Mutations in a minibinder against a Fictibacillus DUF5082 protein

The target is a DUF5082 domain-containing protein from Fictibacillus, with this sequence: MLGFMDGVRVQRQIESINRDIQQIKEVQLGLLTLQKETNTLSQNIARDVTQETREDIWKGKKQQEYKDMYESLDKTLSMFKGDIGQQVYYMEYWIYYLEGERSRLMVSLHEMKEALKKQESTK

The starting minibinder is: SKERRREDYQLLVKIADRTIDLAEAVLDIVRAREEREEEDDDDDDDDDEDEELREALEALIERYSEYIDALAEKTGDTLDDLAEWIDD

Predicted complex (target, then binder):
């Protein structure tokens, strides 16, 4: 009975890891979409600022203030893009770690089942 | 044009919403694992590496909130100001 309950616990742990991996993969897909959307926004803002702030439209102190704001915005957006990439890497590492843990548990479960077979055959 | 600027603002809002949703999803996964570890005695050997990964993920999630607030303020101000001047 105790060996049977240990096998049930290990099987439950394997199933929980499978659910975690699935959820992490869904996060990965969302992060990749976020990366694409952020790149698009960065390109759109740069294009709009260049086209809409031509020198023949306005000049002077106000123009310099917007140029300074744009440079600050571009830096922040670039750092955000980098952190998205780092999060994608952490999700990949997390999956790799969980796959290793699952493999150890699957070996343990197999060994428990083989030990129970031996017990039964020694009648 | 006003249509393009509106689309850029809508994209920023979408990015903010997605970032929040992803941060919450990661936190939910971390919390669910912590609850299972409290119930399971076999995970003691791996706790240091798992804890380091969890702490790094939580720190990155917190920085996401800071970045989104900064991005929303700066992008919204820049787009609105440009729209006003171009309509003149």
């Amino acid at each position: 009975m105790l060996g049977f309950m240990d096998g049930v616990r290990v099987q439950r742990q394997i199933e929980s890891i499978n659910r975690d991996i699935q959820q992490i993969k869904e996060v990965q897909l969302g992060l990749l979409t976020l990366q694409k959307e952020t790149n698009t926004l960065s390109q759109n803002i740069a294009r709009d600022v260049t086209q809409e702030t031509r020198e023949d439209i306005w000049k002077g102190k106000k123009q310099q203030e917007y140029k300074d704001m744009y440079e600050s915005l571009d830096k922040t957006l670039s750092m955000f893009k980098g952190d998205i990439g780092q999060q994608v890497y952490y999700m990949e590492y997390w999956i790799y770690y969980l796959e290793g843990e699952r493999s150890r548990l699957m070996v343990s479960l197999h060994e428990m089942k083989e030990a129970l077979k031996k017990q039964e055959s020694t009648k | 044009s006003k249509e393009r600027r509106r689309e850029d603002y809508q994209l920023l809002v979408k990015i903010a919403d997605r970032t929040i949703d992803l941060a919450e999803a990661v936190l939910d996964i971390v919390r669910a694992r912590e609850e299972r570890e409290e119930e399971d005695d076999d995970d003691d050997d791996d706790d240091d590496e798992d804890e380091e990964l969890r702490e790094a993920l939580e720190a990155l999630i917190e920085r996401y909130s800071e970045y989104i607030d900064a991005l929303a303020e700066k992008t919204g101000d820049t787009l609105d100001d440009l729209a006003e001047w171009i309509d003149d």

Every structure here is computed rather than measured, as is every effect, which rests on the score a prediction gives the interface.

1. What happens when the starting binder, our initial template, takes D to S at position 8 and L to A at position 71? D8 touches target L41 and hydrogen-bonds to N44, while L71 lies against target T76, L77 and F80. The candidate scores far below the template and has no reliable placement. Shortening both side chains probably sacrifices a polar link and hydrophobic cover, though their shares cannot be separated.

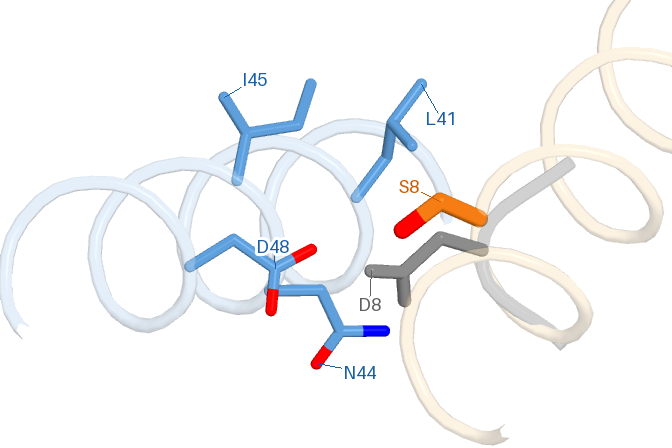
D to S at binder position 8 near target L41, N44 and D48, with the old side chain gray, the new one orange and target residues blue. In every panel, a dashed line is a polar contact in that particular model; the text goes by what most predictions agree on, which may be fewer bonds.

2. How does the binder respond to R to S at position 63 and W to A at position 85? R63 forms a salt bridge with target D83, and W85 rests on target W58 and Y66. The pair is predicted to be harmless but no gain, so the template stays. S63 only grazes D83, while A85 still reaches Y66. Neither large side chain seems essential here.

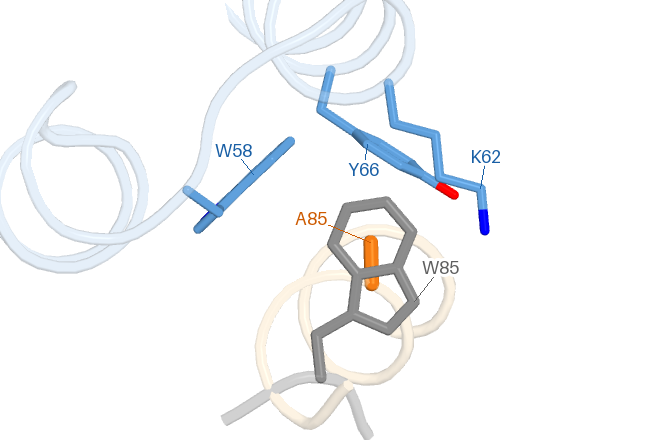
W to A at binder position 85, with target W58, K62 and Y66.

3. What follows from R to F at position 36 and Y to S at position 64? R36 touches target S16 and pairs with D20, and Y64 leans on target F80 and D83. The calculation strongly disfavors this candidate and finds no dependable pose. Phenylalanine cannot form a salt bridge, and serine cannot fill a ring's space, so either could be responsible.

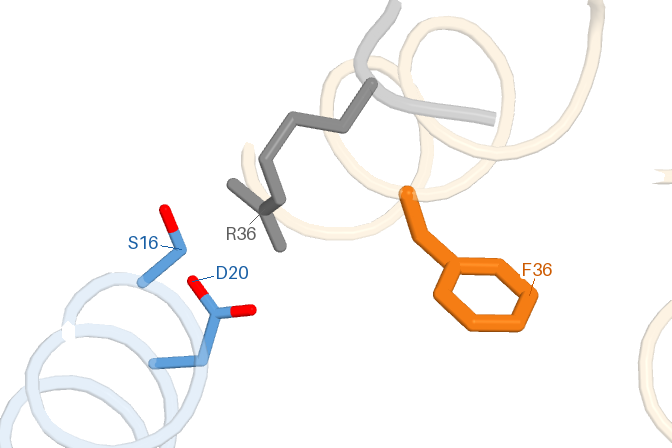
R to F at binder position 36, laid onto the template's pose beside target S16 and D20.

4. What is the effect of L to W at position 53 with D to V at position 81? L53 meets target W94, and D81 meets target Y66. The candidate is far inferior by the score, and its position on the target is uncertain. The indole may crowd the helices near W94, or valine may disturb the binder's third helix, but no contacts are available to decide.

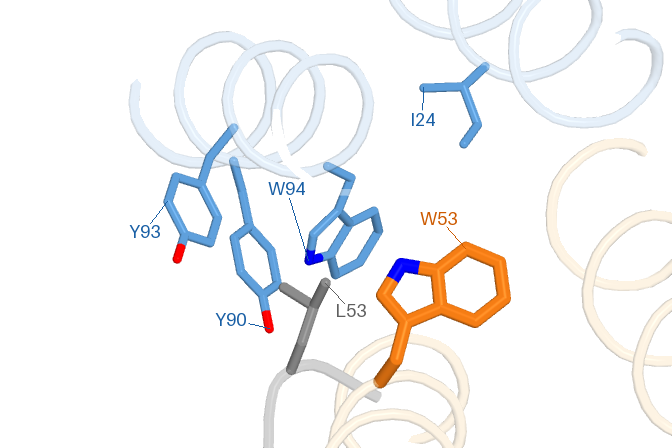
L to W at binder position 53, with target I24, Y90, Y93 and W94.

5. How does K to R at position 14 fare alongside L to A at position 53? K14 lies against target E37, and L53 against target W94. Together they are predicted to impair binding severely. R14 holds no consistent contact, A53 scarcely reaches W94, and binder W85 leaves target W58. Since arginine preserves the charge, the lost hydrophobic reach at 53 is the likelier cause.

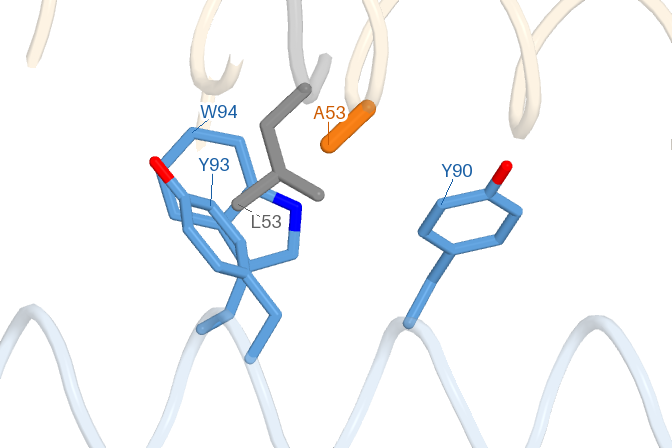
L to A at binder position 53, with target Y90, Y93 and W94.

6. What comes of D to F at position 8 and Y to R at position 64? D8 contacts target L41 and N44, close to the like-charged D48, while Y64 contacts target F80 and D83. This candidate scores far below the template, with no trustworthy pose. Any relief from repulsion may be outweighed by losing the N44 hydrogen bond or the ring against F80.

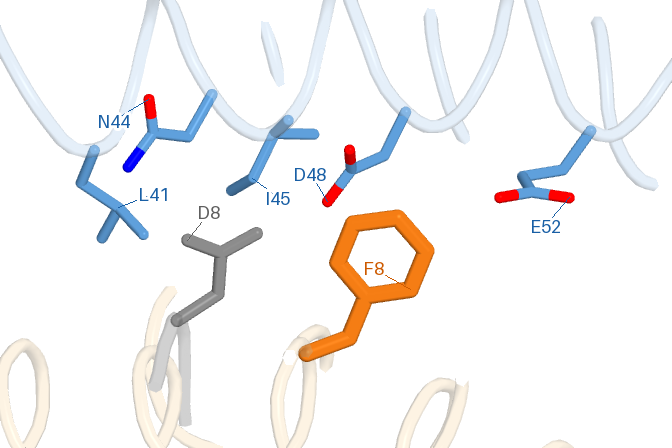
D to F at binder position 8, laid onto the template's pose near target L41, N44 and D48.

7. What do L to F at position 11 and R to K at position 18 do? L11 sits against target E37, T40 and L41, and R18 runs along target T33 and L34 while forming a salt bridge with E37. The pair is predicted to be very harmful, and the binder cannot be placed with confidence. Both mutations keep their chemical class, which suggests that shape or reach matters around E37.

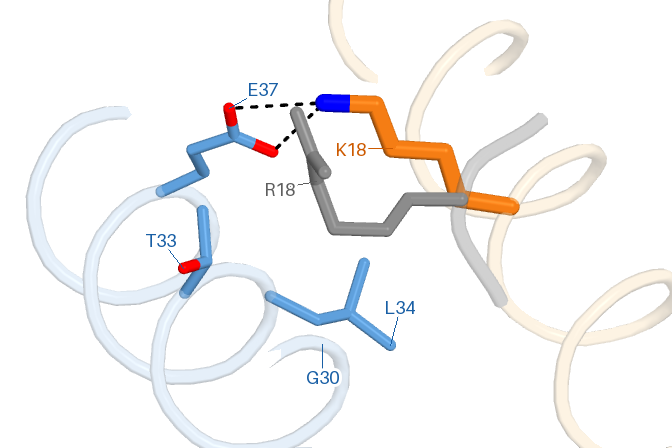
R to K at binder position 18, with target T33, L34 and E37.

8. Where do T to F at position 75 and I to T at position 86 leave the design? T75 only brushes target I45 and L73, and I86 touches target E52. The candidate is inferior by the score. F75 settles against target L41, I45 and L73, while T86 has no lasting partner. The ring's added contacts may come with strain, or may fail to offset the loss at 86.

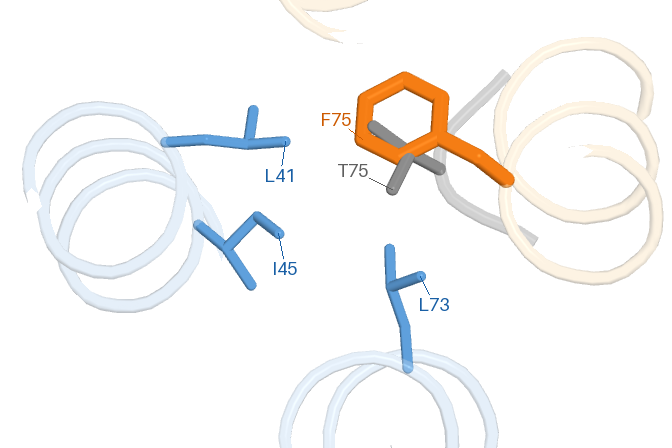
T to F at binder position 75, with target L41, I45 and L73.

9. How is K to R at position 14 with Y to F at position 67 judged? K14 touches target E37, and Y67 lies on target M79, F80 and D83. The calculation favors this candidate, which becomes the template. R14 keeps E37, while F67 now faces target T76, L77 and F80. Binder L12 gains target L73, and binder L71 gives up F80. Without its hydroxyl, the ring plausibly fits a more hydrophobic spot, although arginine may also contribute.

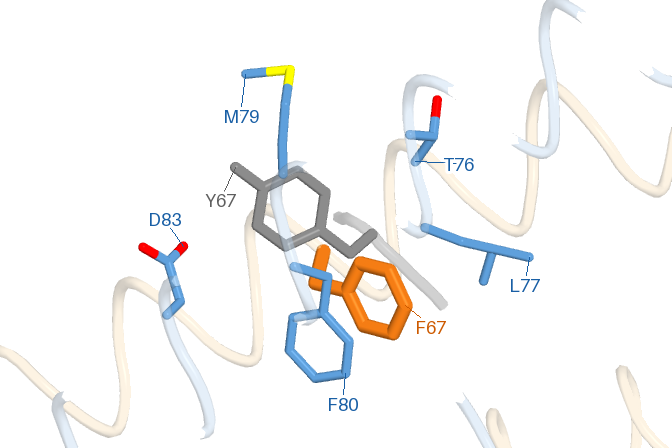
Y to F at binder position 67, with target T76, L77, M79, F80 and D83.

10. What results from I to T at position 15 and L to I at position 60? I15 nestles against target L34, E37 and L41, and L60 touches target Q87. The candidate is far inferior by the score. I60 retains Q87, but T15 merely skims its neighbors, and binder L11 and L22 lose target E37 and L34, respectively. A smaller, polar residue at 15 probably loosens the first helix's hydrophobic seam.

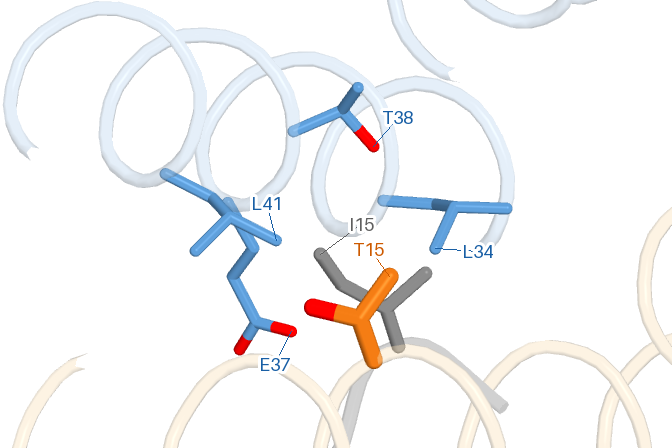
I to T at binder position 15, with target L34, E37, T38 and L41.

11. How do K to F at position 74 and T to Y at position 78 affect the interface? K74 hydrogen-bonds to target S72, and T78 touches target M69. They are predicted to impair binding greatly. F74 meets target L73 and T76, Y78 meets target I45 and L73, and the binder moves, separating its L12 from L73. Two rings converging there may displace the binder.

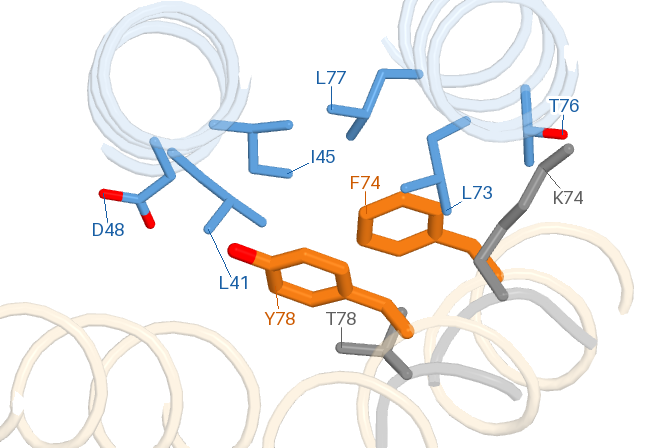
K to F at binder position 74 and T to Y at position 78 near target I45, L73 and T76, with the old binder laid onto the new pose.

12. What about R to D at position 5 and R to Q at position 33? R5 forms a salt bridge with target E52, and R33 forms one with target D20. The candidate is heavily disfavored by the calculation, which yields no credible pose. Neither replacement can keep its bridge, and aspartate could be repelled by E52.

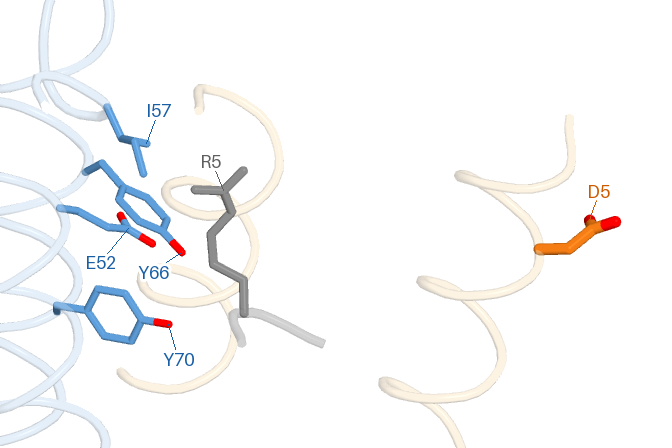
R to D at binder position 5, laid onto the template's pose near target E52, I57, Y66 and Y70.

13. What is the outcome of T to W at position 19 and D to W at position 88? T19 lightly touches target L34 and F80, and D88 pairs with target K62. This candidate scores below the template. W19 reaches target L34, F80 and I84, W88 finds target W58, and binder F67 trades target T76 for D83. Disturbing F67 or losing the salt bridge may cost more than the indoles supply.

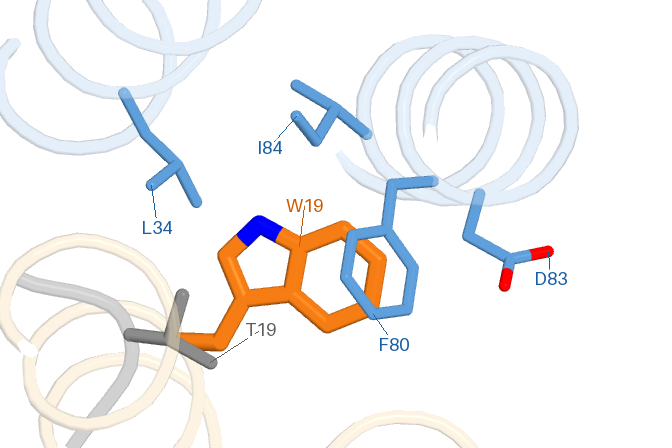
T to W at binder position 19, with target L34, F80, D83 and I84.

14. How does the binder take R to I at position 5 and T to K at position 78? R5 pairs with target E52, and T78 contacts target M69. The mutations are predicted to be helpful, and this candidate becomes the template. I5 rests against target W58, and K78 keeps M69. Binder D8 regains its hydrogen bond to target N44, and binder T75 gains target M69 and L73, though binder L12 loses L73. A hydrophobic contact appears to replace the salt bridge well, but the credit belongs to the pair.

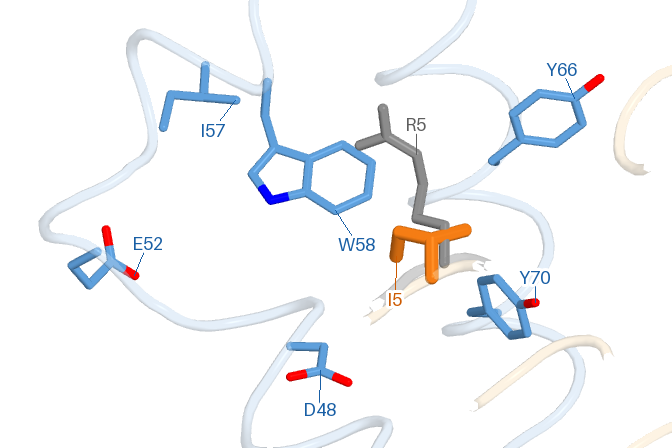
R to I at binder position 5, with target E52, I57, W58 and Y66.

15. What do V to W at position 26 and D to E at position 43 bring? V26 touches target V27, and the loop residue D43 just grazes target R9. The calculation disfavors the candidate. W26 reaches target M91 and W94, while E43 has no stable contact. The binder repositions, its I5 leaving target W58 and its D8 leaving target N44. Extra bulk at 26 may pry these distant contacts apart.

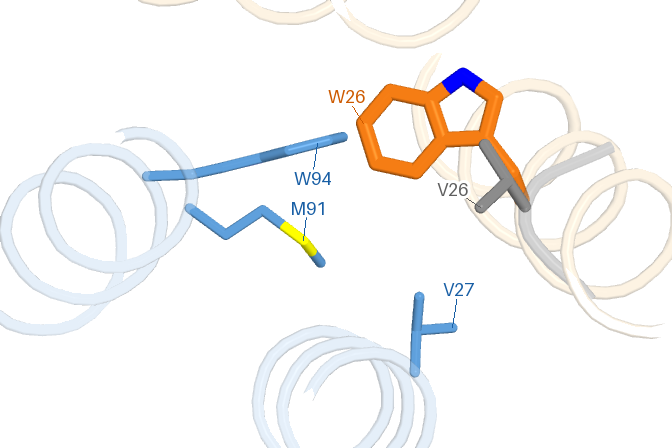
V to W at binder position 26, with target V27, M91 and W94.

16. How do L to E at position 11 and Y to R at position 64 fare? L11 contacts target E37, T40 and L41, while Y64 now lies against target L31, F80 and Q87, hydrogen-bonding to Q87. The candidate scores far below the template. In an altered pose, E11 keeps L41 but sits near the like-charged E37, and R64 forms a salt bridge with target D83. That bridge seems poor compensation for repulsion and lost hydrophobic contact.

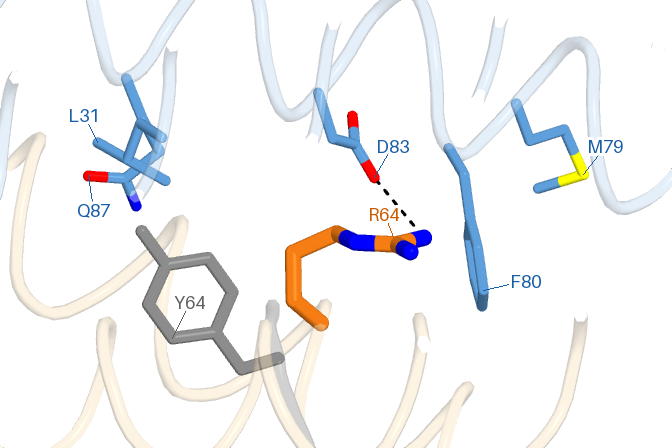
Y to R at binder position 64, with target L31, F80, D83 and Q87.

17. What happens with V to W at position 26 and A to I at position 56? V26 meets target V27, and A56 makes slight contact with target W94. The combination is predicted to be very harmful. W26 spreads over target Y90, M91 and W94, and I56 also meets Y90. The binder shifts, again losing its I5 contact with target W58 and its D8 bond to target N44. The repeat suggests that tryptophan is too large at 26, with I56 perhaps adding crowding.

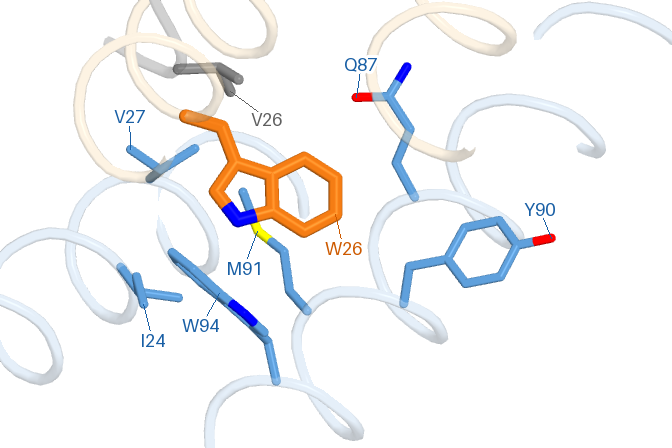
V to W at binder position 26, with target V27, Y90, M91 and W94.

18. What follows from L to A at position 53 and Y to R at position 64? L53 touches target I24 and W94, and Y64 touches target L31, F80 and Q87. The candidate is far inferior by the score. In a displaced pose, A53 meets target Y93 and W94 but loses I24, while R64 keeps F80 and the Q87 hydrogen bond but loses L31. Both original residues probably reach hydrophobic surfaces that their replacements miss.

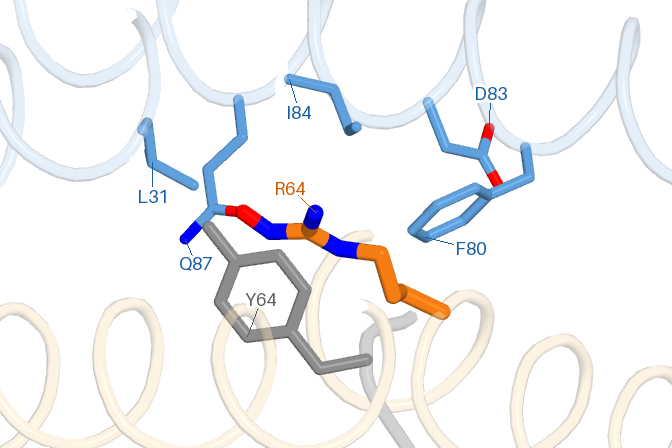
Y to R at binder position 64, with target L31, F80, D83 and Q87.

The best design is candidate 14, which scores far above the start and has a confidently predicted interface. It carries R to I at position 5, K to R at position 14, Y to F at position 67 and T to K at position 78.

Its sequence is: SKERIREDYQLLVRIADRTIDLAEAVLDIVRAREEREEEDDDDDDDDDEDEELREALEALIERYSEFIDALAEKTGDKLDDLAEWIDD

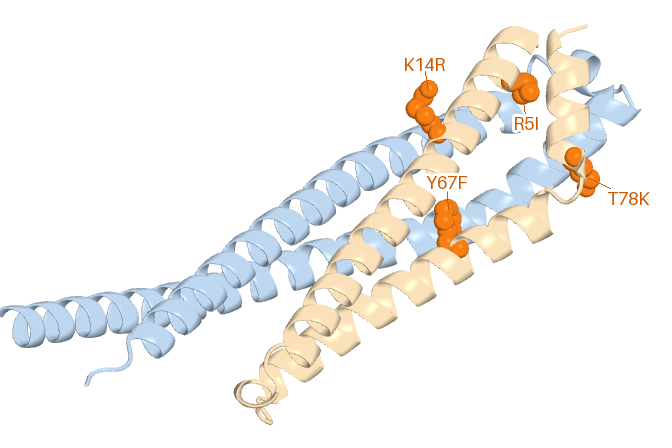
The whole final complex, with the target pale blue, the binder pale orange and side chains that differ from the start as orange spheres.

The predictions favor a seam of aliphatic side chains along the binder's first helix: I5 against target W58, L11 and I15 around target L34 and L41, and L22 and a compact V26 by target V27. On the second helix, they favor a leucine at 53 for target I24 and W94, a tyrosine at 64 for target L31, F80 and Q87, and a phenylalanine at 67 for target T76, L77 and F80. Polar links complete the modelled interface, with binder D8 bonding to target N44, binder R18 pairing with target E37, and binder R33 and R36 with target D20. Binder R63 and W85 appear dispensable.

Because mutations come in pairs, these assignments remain inferences. The calculations argue against acids at binder positions 5 and 11, shrinking 15 or 53, and replacing the ring at 64. They also disfavor added aromatic bulk at 19, 26, 53, 74, 75 and 78, even where it makes new contacts.